# A nanobody at the strands and loops of a bacterial CULT domain

An isoleucine sits on an exposed strand of the target, a CULT domain-containing protein from Solidesulfovibrio, and all three binding loops of the starting nanobody reach it. Nearby lie a cysteine-bearing turn and a patch of aromatic rings. Every structure and outcome here is a computational prediction, and none comes from an assay.

Target sequence: MVCAACRLMITAPSWRVAVAGTHRHVFANPLGHVFEIGCFAAAPGCAAIGSATSDFSWFPGTLWQAAVCVACGRHLGWRYVQSDGGTFFGLILNRLHQMPENLA

Starting nanobody: QVQLQESGGGLVQPGGSLRLSCAASGSISGIKIMGWYRQDPGKGRELVALIFDNGGTHYAGSVKGRFTISRDNAKNTVYLEMSSLKPEDTAVYYCNARRFVFGQLVETFWGQGTQVTVSS

The two are predicted to dock like this:
């Protein structure tokens, strides 16, 4: 799955996880913007930026940081840190493209 | 409002060096990404380099190894050290800054640009 803006490899379907019972969630932020996110165990193409905070977290008991594409800086979602120290990414699905499978 | 002021452009011979500066002023709270773009006439802006607030950097493949982006947080200033300059580096160079609020990119700011010309 690549960044829709610059095509950098961000994550893969094999990294999909369920968090709070499902992989896909629809949330609104305090600015009223609505996001459909997918949860992933890893996103090597993302950089986590800013200080980690629990403010307004969609996943109670977690800290989060914005996650951006390391190549173009596009906002792709958030990295979450769970209370047990585990991490996952909530990635905005319409900002990713799944590349067509090619047998090259 | 955020204002970005570029400086340091000019004419230089192939193989030469320049240092670009971008000073940010105004309401700079929440700026998490700064960078440099460049543009040829009639084309879109091409990313040159990014610097993230975690210290991480990214470079376009065409400049990697020749250009270095750095930040002086005390001066709210980002630098682009350009070495081994080539004629194809000729462009207007724009500073870019991105503000985040509640973990979301909400504003993007651009400087007015500084001309870099690499010619014998």
């Amino acid at each position: 799955m690549v960044c829709a803006a610059c095509r950098l490899m961000i994550t893969a379907p094999s990294w999909r996880v369920a968090v709070a019972g499902t992989h896909r969630h629809v949330f609104a932020n305090p600015l009223g913007h609505v996001f459909e996110i997918g949860c992933f165990a890893a996103a090597p193409g993302c950089a986590a930026i800013g200080s980690a905070t629990s403010d307004f977290s969609w996943f109670p008991g977690t800290l989060w940081q914005a996650a951006v594409c390391v190549a173009c800086g596009r906002h792709l979602g958030w990295r979450y840190v769970q209370s047990d120290g585990g991490t996952f990414f909530g990635l905005i699905l319409n900002r990713l493209h799944q590349m067509p499978e090619n047998l090259a | 409002q955020v204002q970005l002021q570029e400086s340091g452009g000019g004419l230089v011979q192939p193989g030469g060096s320049l240092r670009l500066s971008c000073a940010a002023s105004g309401s700079i709270s929440g700026i998490k990404i700064m960078g440099w773009y460049r543009q040829d006439p009639g084309k879109g802006r091409e990313l040159v380099a990014l610097i993230f607030d975690n210290g991480g950097t990214h470079y376009a493949g065409s400049v990697k190894g020749r250009f270095t982006i750095s930040r002086d947080n005390a001066k709210n200033t980002v630098y682009l050290e350009m070495s081994s300059l080539k004629p194809e580096d000729t462009a207007v160079y724009y500073c870019n800054a991105r503000r985040f609020v509640f973990g979301q990119l909400v504003e993007t700011f651009w400087g007015q640009g500084t001309q870099v010309t690499v010619s014998s």

Residues are numbered sequentially along each chain, without an antibody numbering scheme. Each round mutates the best design so far, the parent sequence, and is judged against it.

## CDR2 beside the target's strand

What does D53Y do? In the binder's CDR2, D53 hydrogen-bonds to the backbone of target G50. The mutation is predicted to impair binding, and the variant has no reliable pose. A bulky tyrosine probably cannot reproduce the short aspartate's bond.

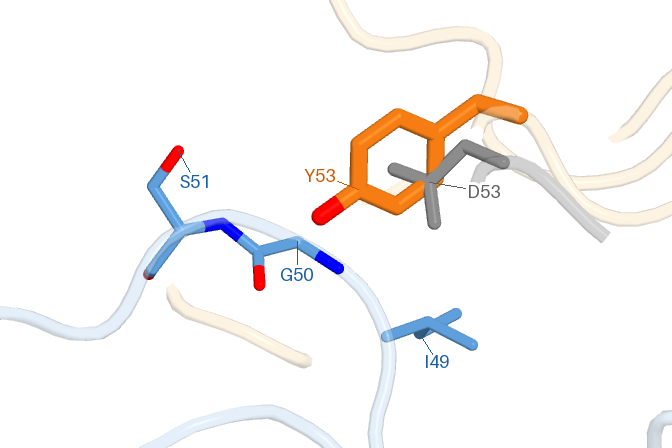
D53Y laid onto the parent's pose near target I49, G50 and S51, with the old side chain gray, the new one orange and target residues blue. Only one of the repeated predictions is pictured each time, with dashes for its possible hydrogen bonds; the discussion ignores those that don't recur across predictions.

## CDR3 across the target's loops

How do R98V and V106Y fare together? Binder R98 hydrogen-bonds to the backbone of target C72 and G73 and rests against G73, while binder V106 only grazes target L31. The pair is predicted to impair binding severely, leaving the complex uncertain. Valine cannot donate arginine's side-chain hydrogen bonds, a plausible cause, though the tyrosine may share the blame.

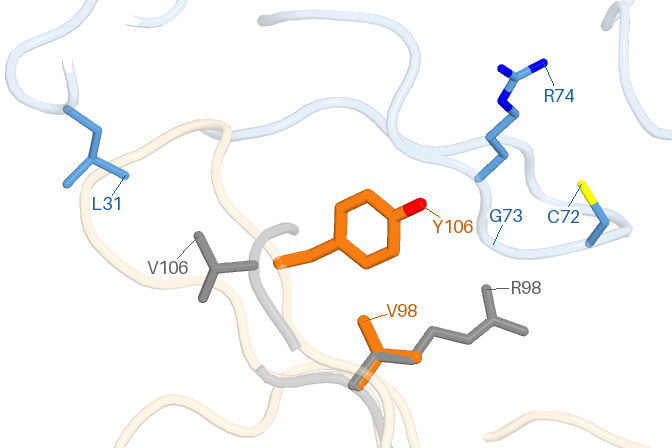
R98V and V106Y laid onto the parent's pose, with target L31, C72, G73 and R74.

What happens with F102K? The ring of binder F102 lies against target P30, L31 and F56. Lysine is predicted to impair binding greatly, and no dependable pose emerges. These neighbors are nonpolar and likely offer a charged tip little compensation for leaving water.

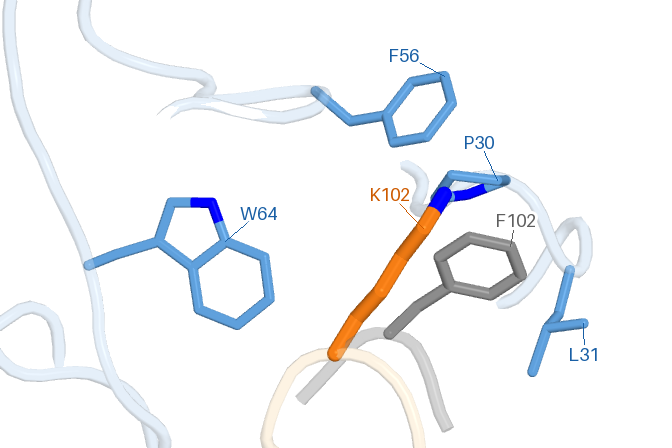
F102K laid onto the parent's pose among target P30, L31, F56 and W64.

## CDR2 along the strand and cysteine turn

What about L50Y with D53A? Binder L50 touches target C72, and binder D53 bonds to the backbone of target G50. Together the mutations are predicted to impair binding sharply, with no convincing placement of the nanobody. Tyrosine may crowd the turn and alanine cannot make the bond, but their effects cannot be separated.

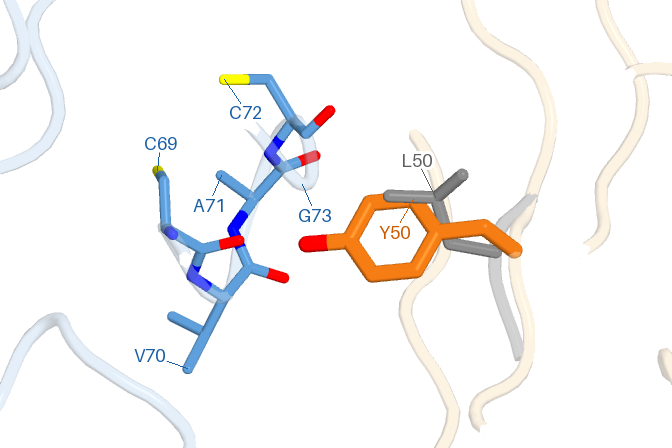
L50Y laid onto the parent's pose beside target C69, V70, A71, C72 and G73.

How does the site respond to N54D and H58Y? Binder N54 hydrogen-bonds to the backbone of target A48. Binder H58 leans on target V70 and A71 and bonds to the A71 backbone. This combination is predicted to impair binding heavily, and its pose is unresolved. Aspartate cannot donate a hydrogen bond as asparagine can, and tyrosine puts its polar group farther out than histidine does, so either could be responsible.

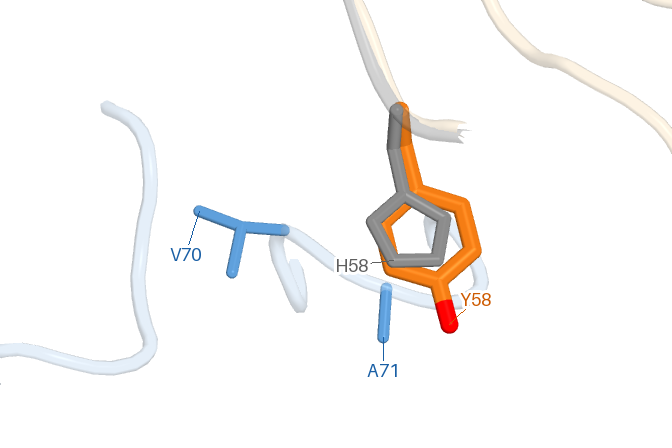
H58Y laid onto the parent's pose next to target V70 and A71.

Can D53S supply the bond that binder D53 makes to target G50? Serine is predicted to impair binding by a wide margin, again without a trustworthy pose. Since both a larger and a smaller side chain lose ground, the bond may depend on aspartate's particular reach and charge. The contacts do not explain why serine fares worse than tyrosine.

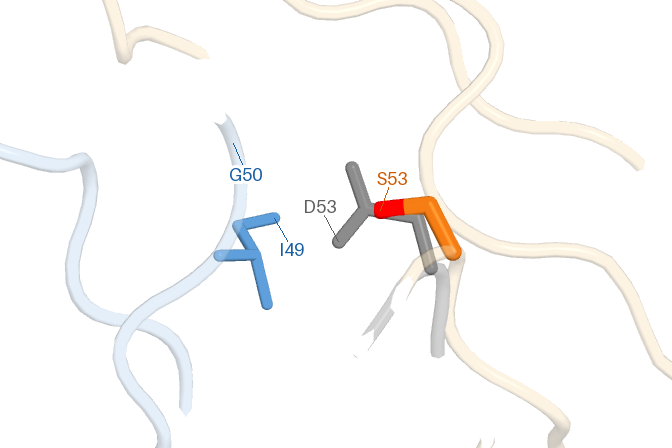
D53S laid onto the parent's pose by target I49 and G50.

## The tip of CDR3

Does F100H suit the middle of the site? Binder F100 nestles among target I49, A66, V68 and H75. The swap is predicted to impair binding drastically, and the nanobody's position becomes unclear. Histidine keeps a ring, but a smaller, polar one that probably matches this mostly greasy surface poorly.

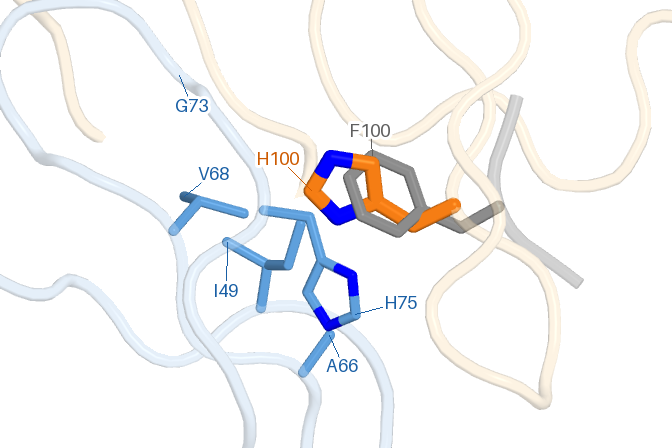
F100H laid onto the parent's pose amid target I49, A66, V68, G73 and H75.

What follows from G103T? Binder G103 uses its backbone to hydrogen-bond with target H75 and W78. Threonine is predicted to impair binding strongly, and no pose is credible. Glycine takes little room and allows unusual backbone angles, either of which may be needed for this close approach.

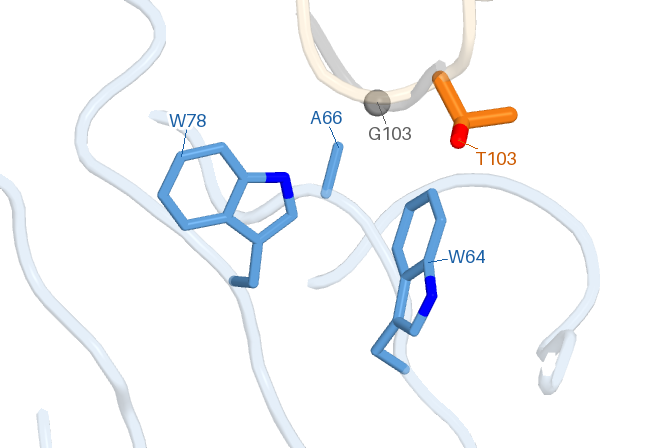
G103T with target W64, A66 and W78.

And F102G, which removes the binder ring lying on target P30, L31 and F56? It is predicted to impair binding severely, with the bound arrangement left in doubt. Glycine offers nothing to cover the nonpolar patch and may also loosen the loop.

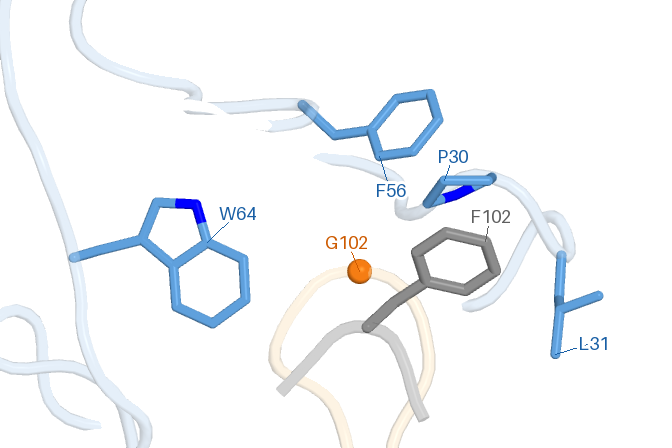
F102G with target P30, L31, F56 and W64.

## The rim, from CDR2 to CDR1

What does H58N do where binder H58 meets target V70 and A71 and bonds to the A71 backbone? It is predicted to improve binding, and it joins the parent sequence. Asparagine keeps both the packing and the bond. A compact amide may fit the turn more comfortably, though the unchanged contacts leave the gain unexplained.

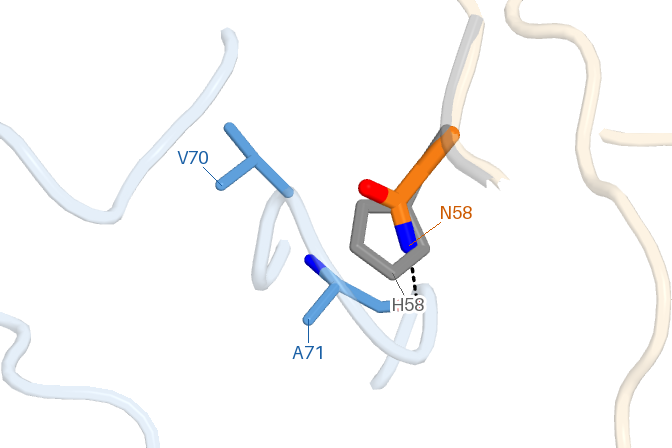
H58N beside target V70 and A71.

How does K32L play out in CDR1? In the current parent, binder K32 lies against target I49 and G50. The mutation is predicted to improve binding and is carried forward. Leucine touches the same residues, while binder D53 gains contact with target I49 and binder N58 slips off target V70. An uncharged, hydrophobic side chain is likely a better neighbor for the isoleucine.

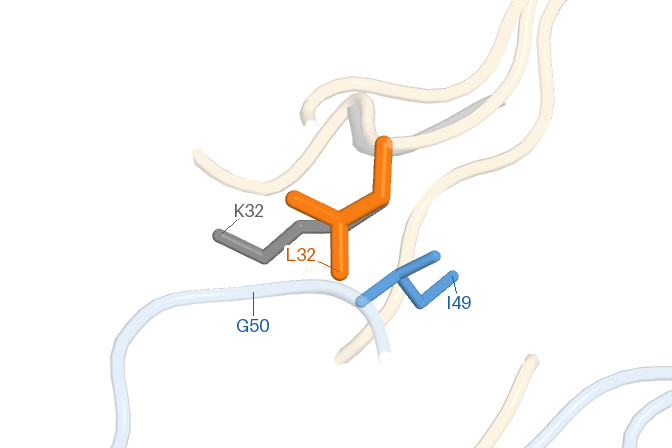
K32L against target I49 and G50.

## CDR3 and the aromatic patch

With F102A, is a methyl group enough where binder F102 covers target P30, L31 and F56? Alanine is predicted to impair binding. It loses those contacts and merely brushes target W64, suggesting that a nonpolar side chain also needs reach here. The setback is milder than with glycine, but the parent sequence has changed in between.

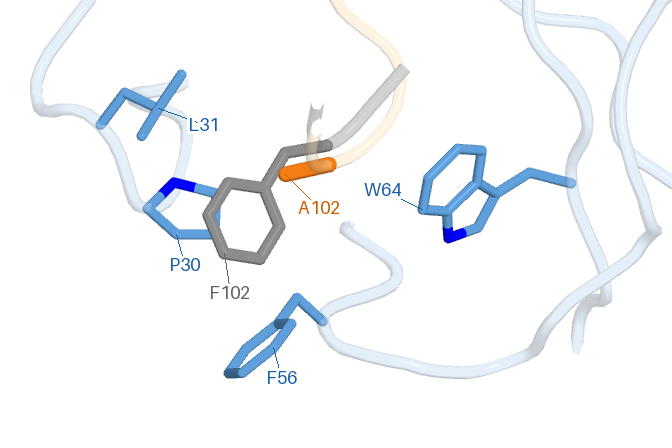
F102A near target P30, L31, F56 and W64.

What comes of pairing V101S with Q104E? Binder V101 just skims target L31. Binder Q104 hydrogen-bonds to target N29 and H33 and sits against target H33, F35 and H75. The pair is predicted to improve binding, and both mutations enter the parent sequence. Serine still skims L31, and glutamate keeps its predecessor's contacts except with H75. A carboxylate may accept the hydrogen bonds more strongly, and serine may suit a largely exposed spot, but neither mutation is tested alone.

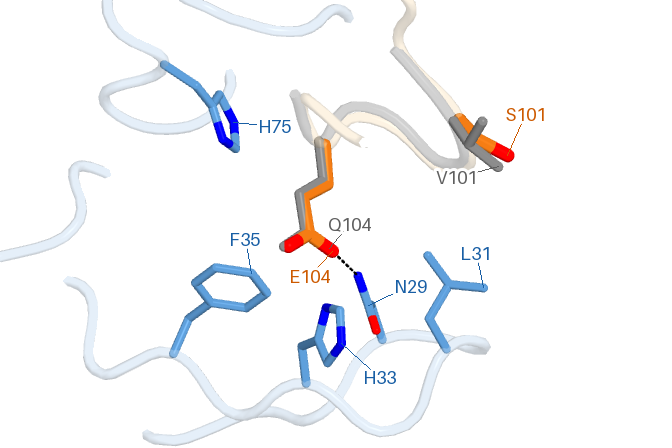
V101S and Q104E with target N29, L31, H33, F35 and H75.

Does F102L change the binder's hold on target P30, L31 and F56, where the phenylalanine rests? It is predicted to leave binding about the same, so the parent keeps F102. Leucine reaches the same residues. Taken with lysine, glycine and alanine, this suggests that the patch needs hydrophobic bulk, with or without a ring.

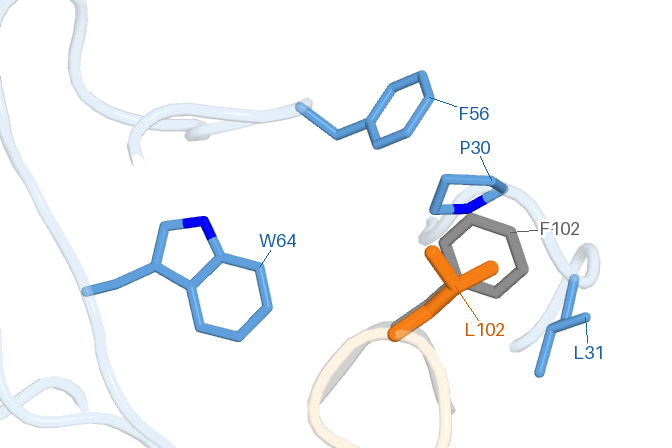
F102L among target P30, L31, F56 and W64.

## The cysteine turn

What does L50R bring to the spot where binder L50 touches target C72? Arginine is predicted to impair binding greatly. It keeps the C72 contact and bonds to the backbone of target A71, while binder N58 shifts its bond from A71 to target V70. The backbone bond to target W78 also moves from binder G103 to F102. The long, charged side chain seems to displace a good arrangement, so its new hydrogen bond is no net gain.

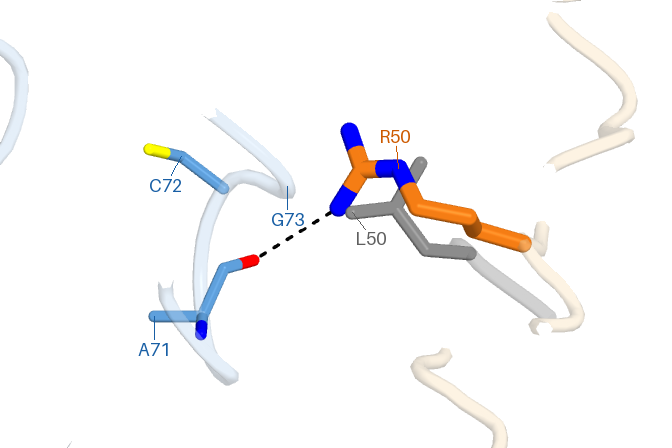
L50R beside target A71, C72 and G73.

## Next to the tryptophans

How does G103H fare where the binder's glycine makes backbone bonds to target H75 and W78? It is predicted to impair binding. Histidine presses against target N29, F56, W58, W64 and W78, bonds to the F56 backbone and keeps the W78 bond, but loses the one to H75. As with threonine, a side chain may disturb the loop's close fit, with the new packing perhaps offsetting part of the cost.

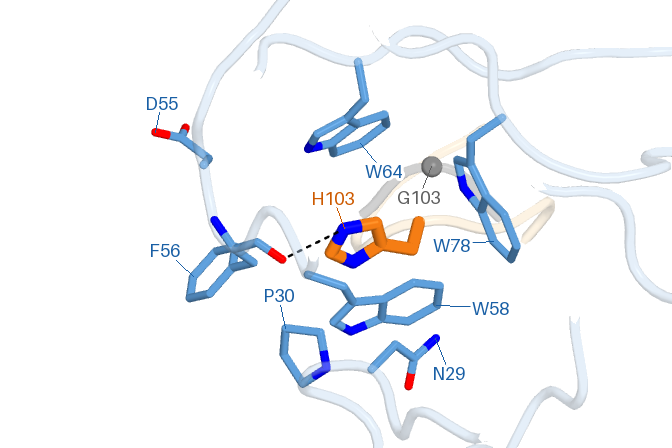
G103H with target N29, P30, D55, F56, W58, W64 and W78.

## What the target asks of a binder

The best design carries K32L, H58N, V101S and Q104E. It is predicted to bind far better than the starting nanobody, and its modelled interface is confident.

Final nanobody: QVQLQESGGGLVQPGGSLRLSCAASGSISGILIMGWYRQDPGKGRELVALIFDNGGTNYAGSVKGRFTISRDNAKNTVYLEMSSLKPEDTAVYYCNARRFSFGELVETFWGQGTQVTVSS

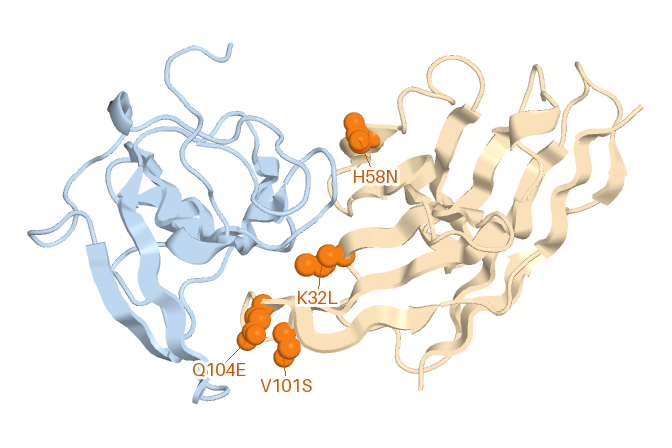
The final complex, with the target pale blue, the binder pale orange and side chains that differ from the start as orange spheres.

The predictions favor hydrophobic cover for the target surface around I49 and V68, supplied by binder L32, F100 and the untested I33 and F52. They also favor a sizable nonpolar residue, phenylalanine or leucine, at binder position 102, and leucine at binder position 50 against target C72.

Around that core, they favor polar groups that meet the target's backbone: binder D53 at G50, N54 at A48, N58 at A71, and R98 at C72 and G73. The evidence for N54 and R98 comes only from paired mutations. Glycine is preferred at binder position 103, and glutamate at 104, facing target N29 and H33, is favored in combination with binder S101.

The predictions argue against polar or charged replacements at binder positions 100 and 102, shrinking 102, replacing D53, and adding bulk at 50 or 103, even when that bulk makes new contacts.